User: What is the target, and where is the site?

Advisor: It is an actinomycete phosphopantetheine adenylyltransferase, an enzyme of coenzyme A synthesis. The site spans helical surfaces and neighboring loops.

User: The binder is an antibody Fv, numbered sequentially along each chain.

Target: MRVCCPGSFDPVTNGHIDVFTRAARMFDEVTVLVTYNPNKSGLFTPQERIDLIQGALADHGGPEVSKITVDTWDSLLVDYLSDHEIPALVKGLRSSLDYEYELPMAQMNQRLTGVDTFFLLTDPKYGYVSSSICKEVAKYGGDVHGLLPENVADAVAERYRAD

Starting antibody: VH: EVQLVESGGGLVQPGGSLRLSCAASGFTVSNYSMHWVRQATGKGLEWVSGIYAGDITEYPDSVKGRFTISRENAKNSLYLQMNSLRAGDTAVYYCARDPDMITLDKLGFDVWGQGTTVTVSS VL: DIQMTQSPSTLSASVGDRVTITCRASQSVGLVLAWYQQKPGKAPKLLIYKASTLESGVPSRFSGSGSGTEFTLTISSLQPDDFATYYCKQELLISTFGQGTKVEIK

Structure prediction before any mutation:
Amino acid sequence: MRVCCPGSFDPVTNGHIDVFTRAARMFDEVTVLVTYNPNKSGLFTPQERIDLIQGALADHGGPEVSKITVDTWDSLLVDYLSDHEIPALVKGLRSSLDYEYELPMAQMNQRLTGVDTFFLLTDPKYGYVSSSICKEVAKYGGDVHGLLPENVADAVAERYRAD
Amino acid sequence: EVQLVESGGGLVQPGGSLRLSCAASGFTVSNYSMHWVRQATGKGLEWVSGIYAGDITEYPDSVKGRFTISRENAKNSLYLQMNSLRAGDTAVYYCARDPDMITLDKLGFDVWGQGTTVTVSS
Amino acid sequence: DIQMTQSPSTLSASVGDRVTITCRASQSVGLVLAWYQQKPGKAPKLLIYKASTLESGVPSRFSGSGSGTEFTLTISSLQPDDFATYYCKQELLISTFGQGTKVEIK
């Protein structure tokens, strides 16, 4: 079965990498899909996000990484899933608050696209890690090297030093 | 720059029909969920229609069967066809954009037009 | 349909005051709730989505909290630009607004 892990990944976190690699152990093919709104700027461009994810996966290693493809999409998710014959999404859950948001989103996606969502419980050590928290920590000079893949932590630190 | 501009408002008699238009610039209408929201003078906001991925449409009971939302990709425009109009339909009508279909990280109307006024009176 | 009820309907406050507005849903909406600000003669503006996440460009004096059926918008130190009407809205497919809370200068 092919599955998709969609998200903005601005930037990707260790929690995301854990979900991608666990999905790759359970499913035949995993597409990590960087979705972005072209009318909004992020910390990283879509290509930068792809490069960071690919670097993080290469550093992680393991045979399952060969089953992971990273791609980008700036249009309707349903069109990508249909074009690539992907029947399911995979998302990580860190907490019950994540579920309170992700459940209605999964129900809406099922109605709009016909695609089901699998949820993977995030390793508890990543339960407090999000792209937003990591960006906020780095913005005020905090160290993110325990929270993000090493290449990603370096890139985030450099981006805020360049101000 | 991202913009929504409504037009087509005016005075219409009860039982009449009117078609509102919303022209989008700076983004492609078909890539988003698009909505109409109305507000009567001195009253609150009321959601009155949405068009989603796959051209799935939704309406509240107050307008279902009388209003039809549609979009035209060639003109990058959203429409609201209003039939069997009543005095209670008198309001400012806004069009609005919801980016939920691209990012799946956000639900909320992040871009609004300035509105067009519809008056239903004899 | 999910009904959204705001309280109070009108609030008088001075610059520097802490302002709290509540929103109750007739059934759970999880975290799928947004707050909008509207000034007279203007279109609404998104302030908060996902119950507590600030929209880009919104001042940090605004905050949101809650989940399920009860939600709160807080303005920590009211500024002159904050005198407006505030609406909560559940963002599910058949969405509904609260009736609004007008914040007036005292």
């Amino acid at each position: 079965m092919r599955v998709c892990c969609p998200g903005s990944f601005d930037p990707v976190t260790n929690g995301h990498i854990d979900v991608f690699t666990r999905a790759a152990r359970m499913f035949d093919e995993v597409t990590v899909l960087v979705t972005y709104n072209p009318n909004k700027s992020g910390l990283f461009t879509p290509q930068e996000r792809i490069d960071l994810i690919q670097g993080a996966l290469a550093d992680h290693g393991g045979p399952e990484v060969s089953k992971i493809t990273v791609d980008t999409w700036d249009s309707l998710l349903v069109d990508y899933l249909s074009d690539h014959e992907i029947p399911a999404l995979v998302k990580g859950l860190r907490s019950s608050l994540d579920y309170e948001y992700e459940l209605p989103m999964a129900q809406m996606n099922q109605r709009l696209t016909g695609v089901d969502t699998f949820f993977l419980l995030t390793d508890p050590k990543y339960g407090y890690v999000s792209s937003s928290i990591c960006k906020e920590v780095a913005k005020y000079g905090g160290d993110v090297h325990g929270l993000l893949p090493e290449n990603v932590a370096d890139a985030v630190a450099e981006r805020y030093r360049a101000d | 720059e991202v913009q929504l501009v409504e037009s087509g408002g005016g005075l219409v008699q009860p039982g009449g029909s009117l078609r509102l238009s919303c022209a989008a610039s700076g983004f492609t209408v078909s890539n988003y969920s698009m909505h109409w929201v109305r507000q009567a003078t001195g009253k609150g906001l009321e959601w009155v229609s949405g068009i989603y991925a796959g051209d799935i449409t939704e309406y509240p009971d107050s307008v279902k069967g009388r209003f039809t939302i549609s979009r035209e990709n060639a003109k990058n425009s959203l429409y609201l066809q209003m039939n069997s109009l009543r005095a209670g339909d008198t309001a400012v009508y806004y069009c609005a954009r919801d980016p939920d279909m691209i990012t799946l990280d956000k639900l909320g109307f992040d871009v609004w037009g300035q509105g067009t006024t519809v008056t239903v009176s004899s | 349909d999910i009904q959204m009820t705001q309280s109070p309907s009108t609030l008088s406050a001075s610059v520097g005051d802490r302002v709290t507005i509540t929103c109750r849903a007739s059934q759970s909406v999880g975290l799928v709730l947004a707050w909008y600000q509207q000034k007279p003669g203007k279109a609404p503006k998104l302030l908060i989505y996902k119950a507590s996440t600030l929209e880009s460009g919104v001042p940090s004096r605004f905050s949101g909290s809650g989940s399920g059926t009860e939600f709160t918008l807080t303005i920590s130190s009211l500024q002159p630009d904050d005198f407006a009407t505030y609406y909560c809205k559940q963002e599910l497919l058949i969405s509904t607004f609260g009736q609004g809370t007008k914040v007036e200068i005292k």

If light-chain valine 32 changes to leucine, what happens to binding?

Advisor: Predicted binding increases. All structures and outcomes here are computed, not measured. In CDR-L1, valine rests against target Tyr101 and Pro104; leucine also reaches Met105, plausibly filling this hydrophobic patch better. This variant becomes the running best.

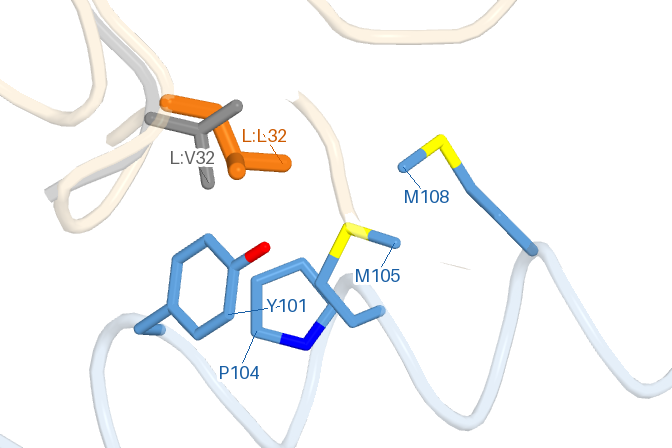
Light-chain valine 32 (old, gray) to leucine (new, orange), beside target Tyr101, Pro104 and Met105 (blue). The close-ups each come from a single predicted structure, whose polar contacts are dashed; the text follows the consensus of the predictions, so the two can differ.

User: Could heavy-chain leucine 104 to glycine weaken the interaction?

Advisor: Unlikely; it should stay similar. This CDR-H3 leucine packs against target Leu77 and Asn109, and its backbone hydrogen-bonds to Asn109. Glycine makes only glancing contact, but heavy-chain Thr103 engages target Thr35 and Asn37, perhaps compensating. Leucine stays.

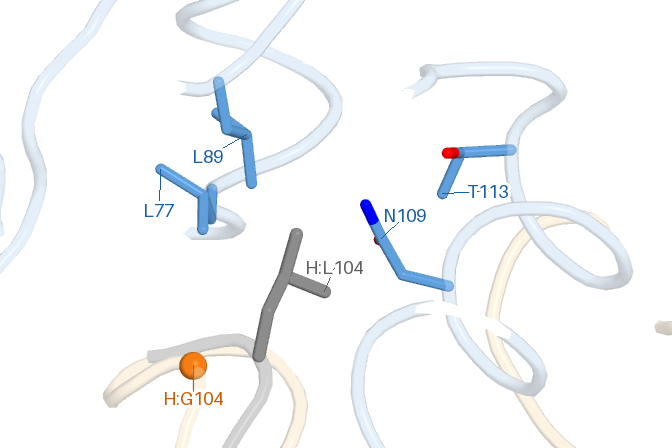
Heavy-chain leucine 104 to glycine, near target Leu77 and Asn109.

User: Heavy-chain isoleucine 102 to methionine: good idea or bad?

Advisor: Good idea; predicted affinity rises. Isoleucine in CDR-H3 meets only target Ser75, whereas methionine adds Pro38 and Asp74, probably because its longer, unbranched chain can stretch between the loops. Heavy-chain Ala53 also settles against target Leu76. Methionine joins the running best.

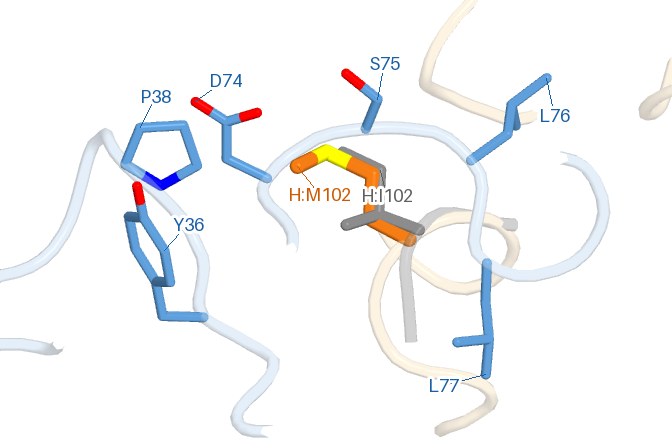
Heavy-chain isoleucine 102 to methionine, with target Pro38, Asp74 and Ser75.

User: Briefly, what is the expected effect of light-chain lysine 50 to phenylalanine?

Advisor: It is expected to diminish binding greatly. The CDR-L2 lysine lies against target Tyr101. With phenylalanine, the complex cannot be modelled reliably, so no contacts explain the loss. Lysine stays.

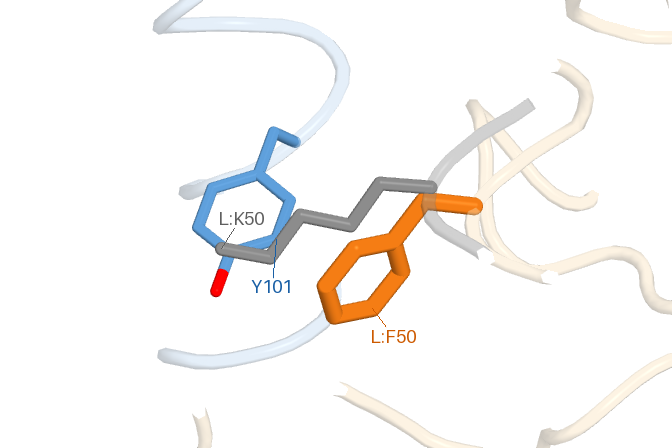
Light-chain lysine 50 to phenylalanine, beside target Tyr101.

User: What happens with heavy-chain tyrosine 52 to phenylalanine?

Advisor: Predicted binding stays put. Either ring in CDR-H2 packs against target Leu112, suggesting that the hydroxyl is dispensable. Heavy-chain Asp110 gains a hydrogen bond to target Asn39 without evident benefit. The running best keeps tyrosine.

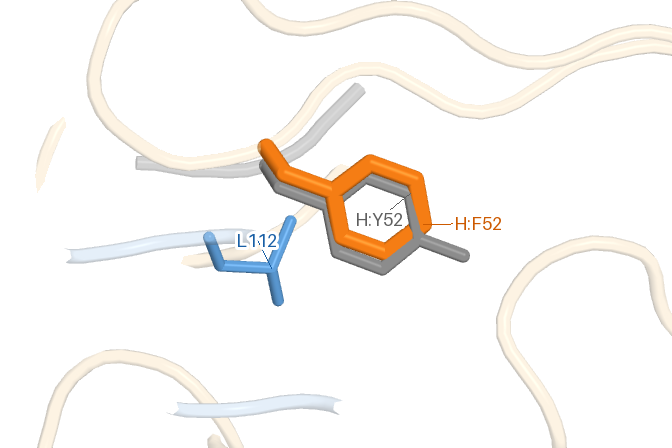
Heavy-chain tyrosine 52 to phenylalanine, beside target Leu112.

User: Could heavy-chain isoleucine 56 to tyrosine weaken it?

Advisor: Unlikely; modelled binding is about the same. Both side chains cover target Leu112 from CDR-H2, and the larger ring finds no additional partner. Isoleucine remains.

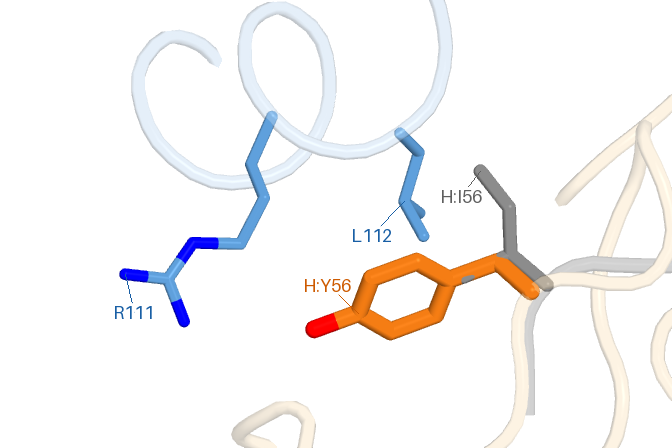
Heavy-chain isoleucine 56 to tyrosine, near target Arg111 and Leu112.

User: Is heavy-chain aspartate 105 to glutamate a good or bad idea?

Advisor: A good one; computed affinity rises. This CDR-H3 aspartate hydrogen-bonds to target Tyr101, while glutamate only brushes Tyr101 and Met105, so its own contacts do not explain the gain. Neighboring heavy-chain Lys106 now packs against target Met108, suggesting that the loop sits more favorably. Glutamate is carried forward.

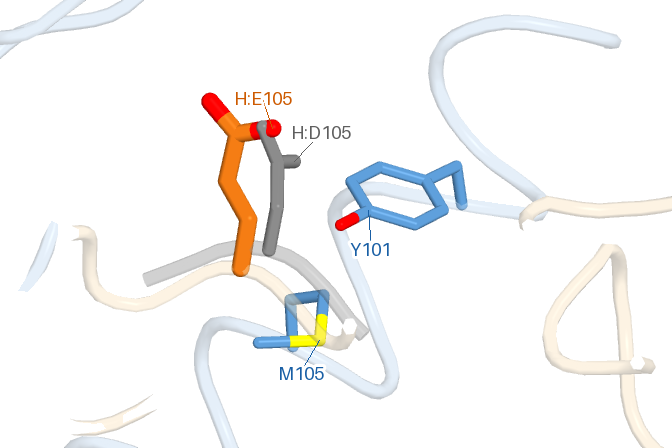
Heavy-chain aspartate 105 to glutamate, near target Tyr101 and Met105.

User: What is expected from heavy-chain aspartate 110 to tryptophan with light-chain glycine 30 to lysine?

Advisor: Much weaker predicted binding. Tryptophan in CDR-H3, like aspartate, scarcely reaches target Asn37. In CDR-L1, glycine skims target Glu100, while lysine packs against Glu100 and Pro104. However, heavy-chain Met101 leaves target Leu76, and heavy-chain Leu104 loses its backbone bond to target Asn109. CDR-H3 may be displaced, but neither substitution can be singled out. Both are dropped.

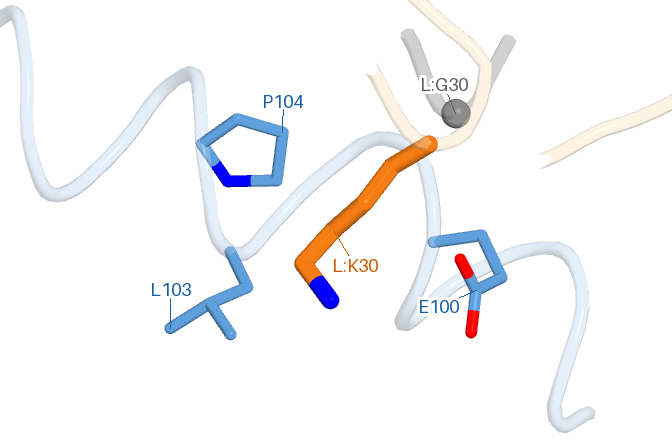
Light-chain glycine 30 to lysine, near target Glu100 and Pro104.

User: What happens if heavy-chain isoleucine 56 changes to lysine and light-chain leucine 32 to aspartate?

Advisor: Predicted binding decreases sharply. Lysine preserves the contact with target Leu112 and hydrogen-bonds to the backbone of Arg111, but brings positive charge close to that arginine. Aspartate largely gives up leucine's packing on target Tyr101, Pro104 and Met105, and light-chain Lys50 loses Tyr101 too. Repulsion and a charge facing a hydrophobic patch could both contribute. Neither is kept.

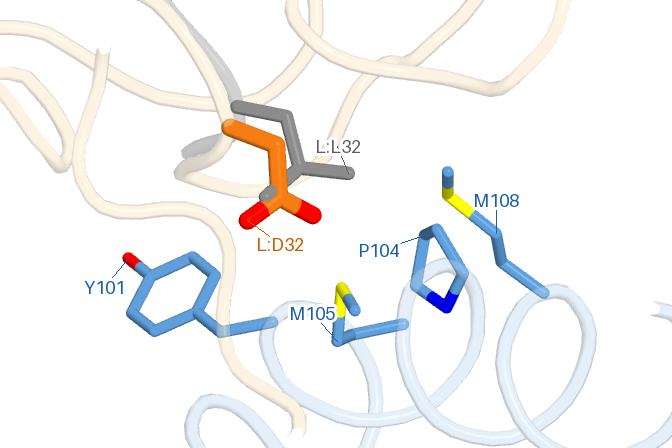
Light-chain leucine 32 to aspartate, facing target Tyr101, Pro104 and Met105.

User: Could heavy-chain aspartate 110 to leucine with light-chain lysine 50 to glutamate weaken the interaction?

Advisor: Yes, the prediction is weaker binding. Leucine trades aspartate's faint contact with target Asn37 for packing on Asn39, and glutamate keeps lysine's packing on target Tyr101 while adding a hydrogen bond. Those contacts do not explain the decline, though heavy-chain Leu104 again loses its bond to target Asn109. The running best is unchanged.

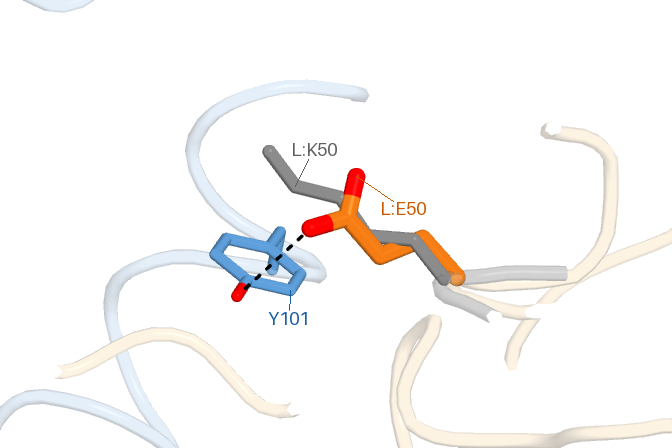
Light-chain lysine 50 to glutamate, beside target Tyr101.

User: Heavy-chain methionine 102 back to isoleucine: good idea or bad?

Advisor: Bad idea; predicted binding drops. Isoleucine retains target Ser75 but loses Pro38 and Asp74. The contact between heavy-chain Ala53 and target Leu76 also disappears, as does the backbone bond to target Asn109. This supports the inference that reach matters here, and methionine stays.

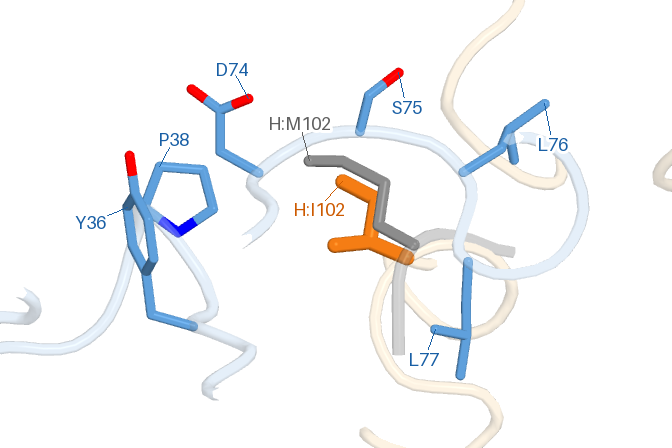
Heavy-chain methionine 102 to isoleucine, with target Pro38, Asp74 and Ser75.

User: What is the expected effect of light-chain glycine 30 to glutamate with light-chain lysine 50 to phenylalanine?

Advisor: Binding is expected to diminish greatly. Glycine sits near target Glu100 and lysine against Tyr101, but the variant yields no trustworthy arrangement to compare. Phenylalanine alone did the same earlier, so glutamate's contribution is unknown. Neither is adopted.

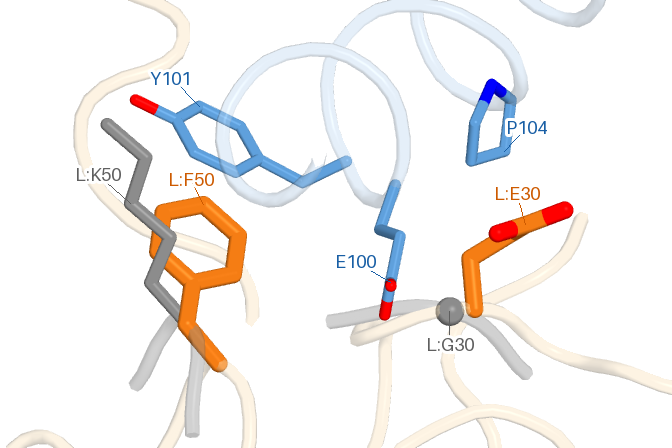
Light-chain glycine 30 to glutamate and lysine 50 to phenylalanine, near target Glu100, Tyr101 and Pro104.

User: What happens with light-chain leucine 31 to glycine and light-chain leucine 32 back to valine?

Advisor: Predicted binding increases. Glycine gives up packing on target Leu97, Glu100 and Tyr101 but forms a backbone-to-backbone hydrogen bond with Glu100. Valine now reaches target Tyr101, Pro104 and Met105, as leucine did. Light-chain Ser67 gains contact with target Glu100, and light-chain Leu92 with target Met108. Less bulk may let CDR-L1 approach the helix more closely, though the credit belongs to the pair. Both enter the running best.

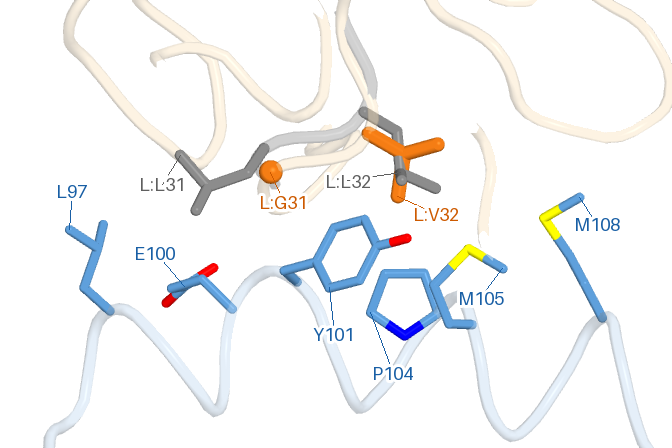
Light-chain leucine 31 to glycine and leucine 32 to valine, along target Glu100, Tyr101, Pro104 and Met105.

User: Could heavy-chain arginine 97 to threonine weaken the interaction?

Advisor: Yes, the predictions show a large loss. From the base of CDR-H3, arginine hydrogen-bonds to target Asn39, while the shorter threonine makes no stable contact. Packing by heavy-chain Ala53 on target Leu76 and light-chain Leu92 on target Met108 also vanishes, so arginine may help position the wider interface. It stays.

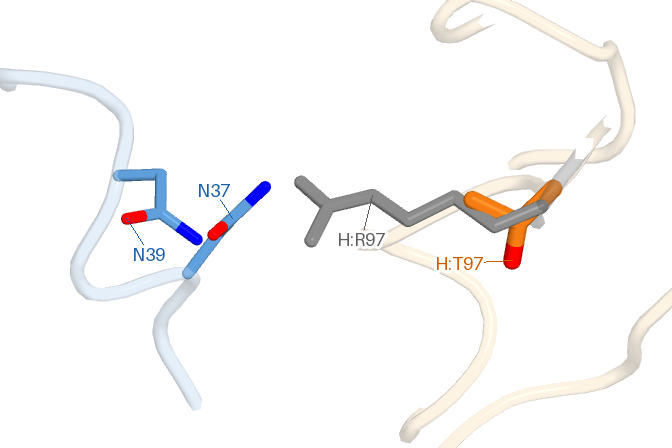
Heavy-chain arginine 97 to threonine, near target Asn37 and Asn39.

User: Heavy-chain arginine 97 to lysine with heavy-chain aspartate 110 to glutamate: good idea or bad?

Advisor: Bad idea; predicted binding drops steeply. Lysine loses arginine's bond to target Asn39. In the running best, aspartate now hydrogen-bonds to target Asn37 and forms a salt bridge with Lys40, whereas glutamate only grazes Asn37. Both charges are conserved, so shape and hydrogen-bond geometry probably matter, although the two effects cannot be separated. Neither is retained.

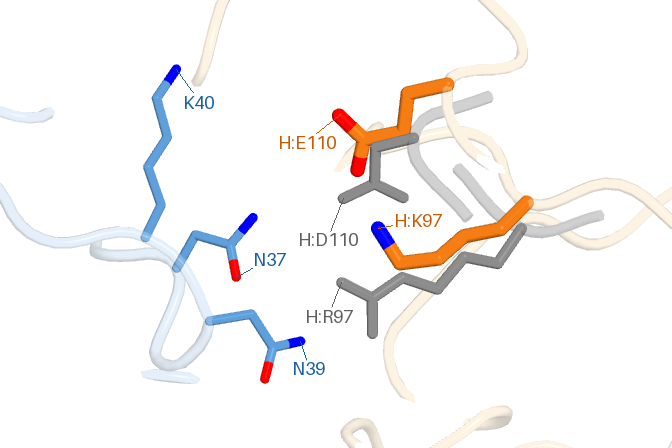
Heavy-chain arginine 97 to lysine and aspartate 110 to glutamate, near target Asn37, Asn39 and Lys40.

User: Which design is best overall?

Advisor: The one carrying heavy-chain isoleucine 102 to methionine, heavy-chain aspartate 105 to glutamate and light-chain leucine 31 to glycine, with light-chain Val32 restored. It is predicted to bind far better than the starting antibody, with a confidently modelled interface.

Final antibody: VH: EVQLVESGGGLVQPGGSLRLSCAASGFTVSNYSMHWVRQATGKGLEWVSGIYAGDITEYPDSVKGRFTISRENAKNSLYLQMNSLRAGDTAVYYCARDPDMMTLEKLGFDVWGQGTTVTVSS VL: DIQMTQSPSTLSASVGDRVTITCRASQSVGGVLAWYQQKPGKAPKLLIYKASTLESGVPSRFSGSGSGTEFTLTISSLQPDDFATYYCKQELLISTFGQGTKVEIK

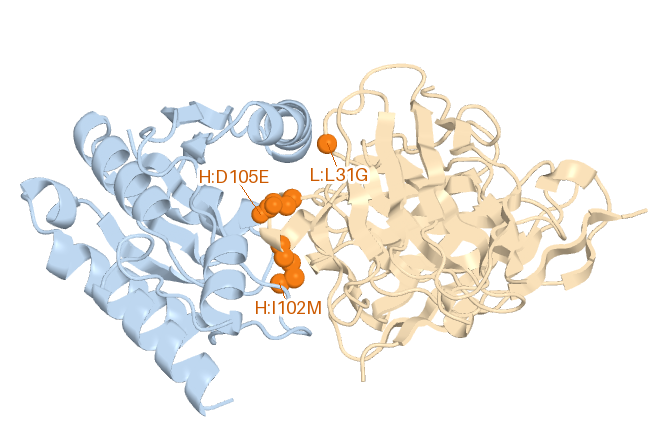
The whole final complex, with the target pale blue, the antibody pale orange and side chains differing from the start as orange spheres.

User: What does this target want from a binder?

Advisor: Along the target helix, the predictions favor a nonpolar side chain at light-chain 32 against Tyr101, Pro104 and Met105, with light-chain Gly31 and Val32 the best pairing tried. Light-chain Lys50 is preferred beside target Tyr101, and glutamate over aspartate at heavy-chain 105. Target Leu112 takes an aromatic ring at heavy-chain 52 and isoleucine or tyrosine at heavy-chain 56, while heavy-chain Glu58 pairs with target Arg111.

At the target loops, they favor long, flexible heavy-chain Met102 across Pro38, Asp74 and Ser75, and precise polar partners for Asn37, Asn39 and Lys40, supplied by heavy-chain Arg97 and Asp110.

They argue against phenylalanine at light-chain 50 and against replacing heavy-chain Arg97. Less certainly, because these substitutions came in pairs, they disfavor replacing heavy-chain Asp110 or adding charge at light-chain 30, light-chain 32 or heavy-chain 56.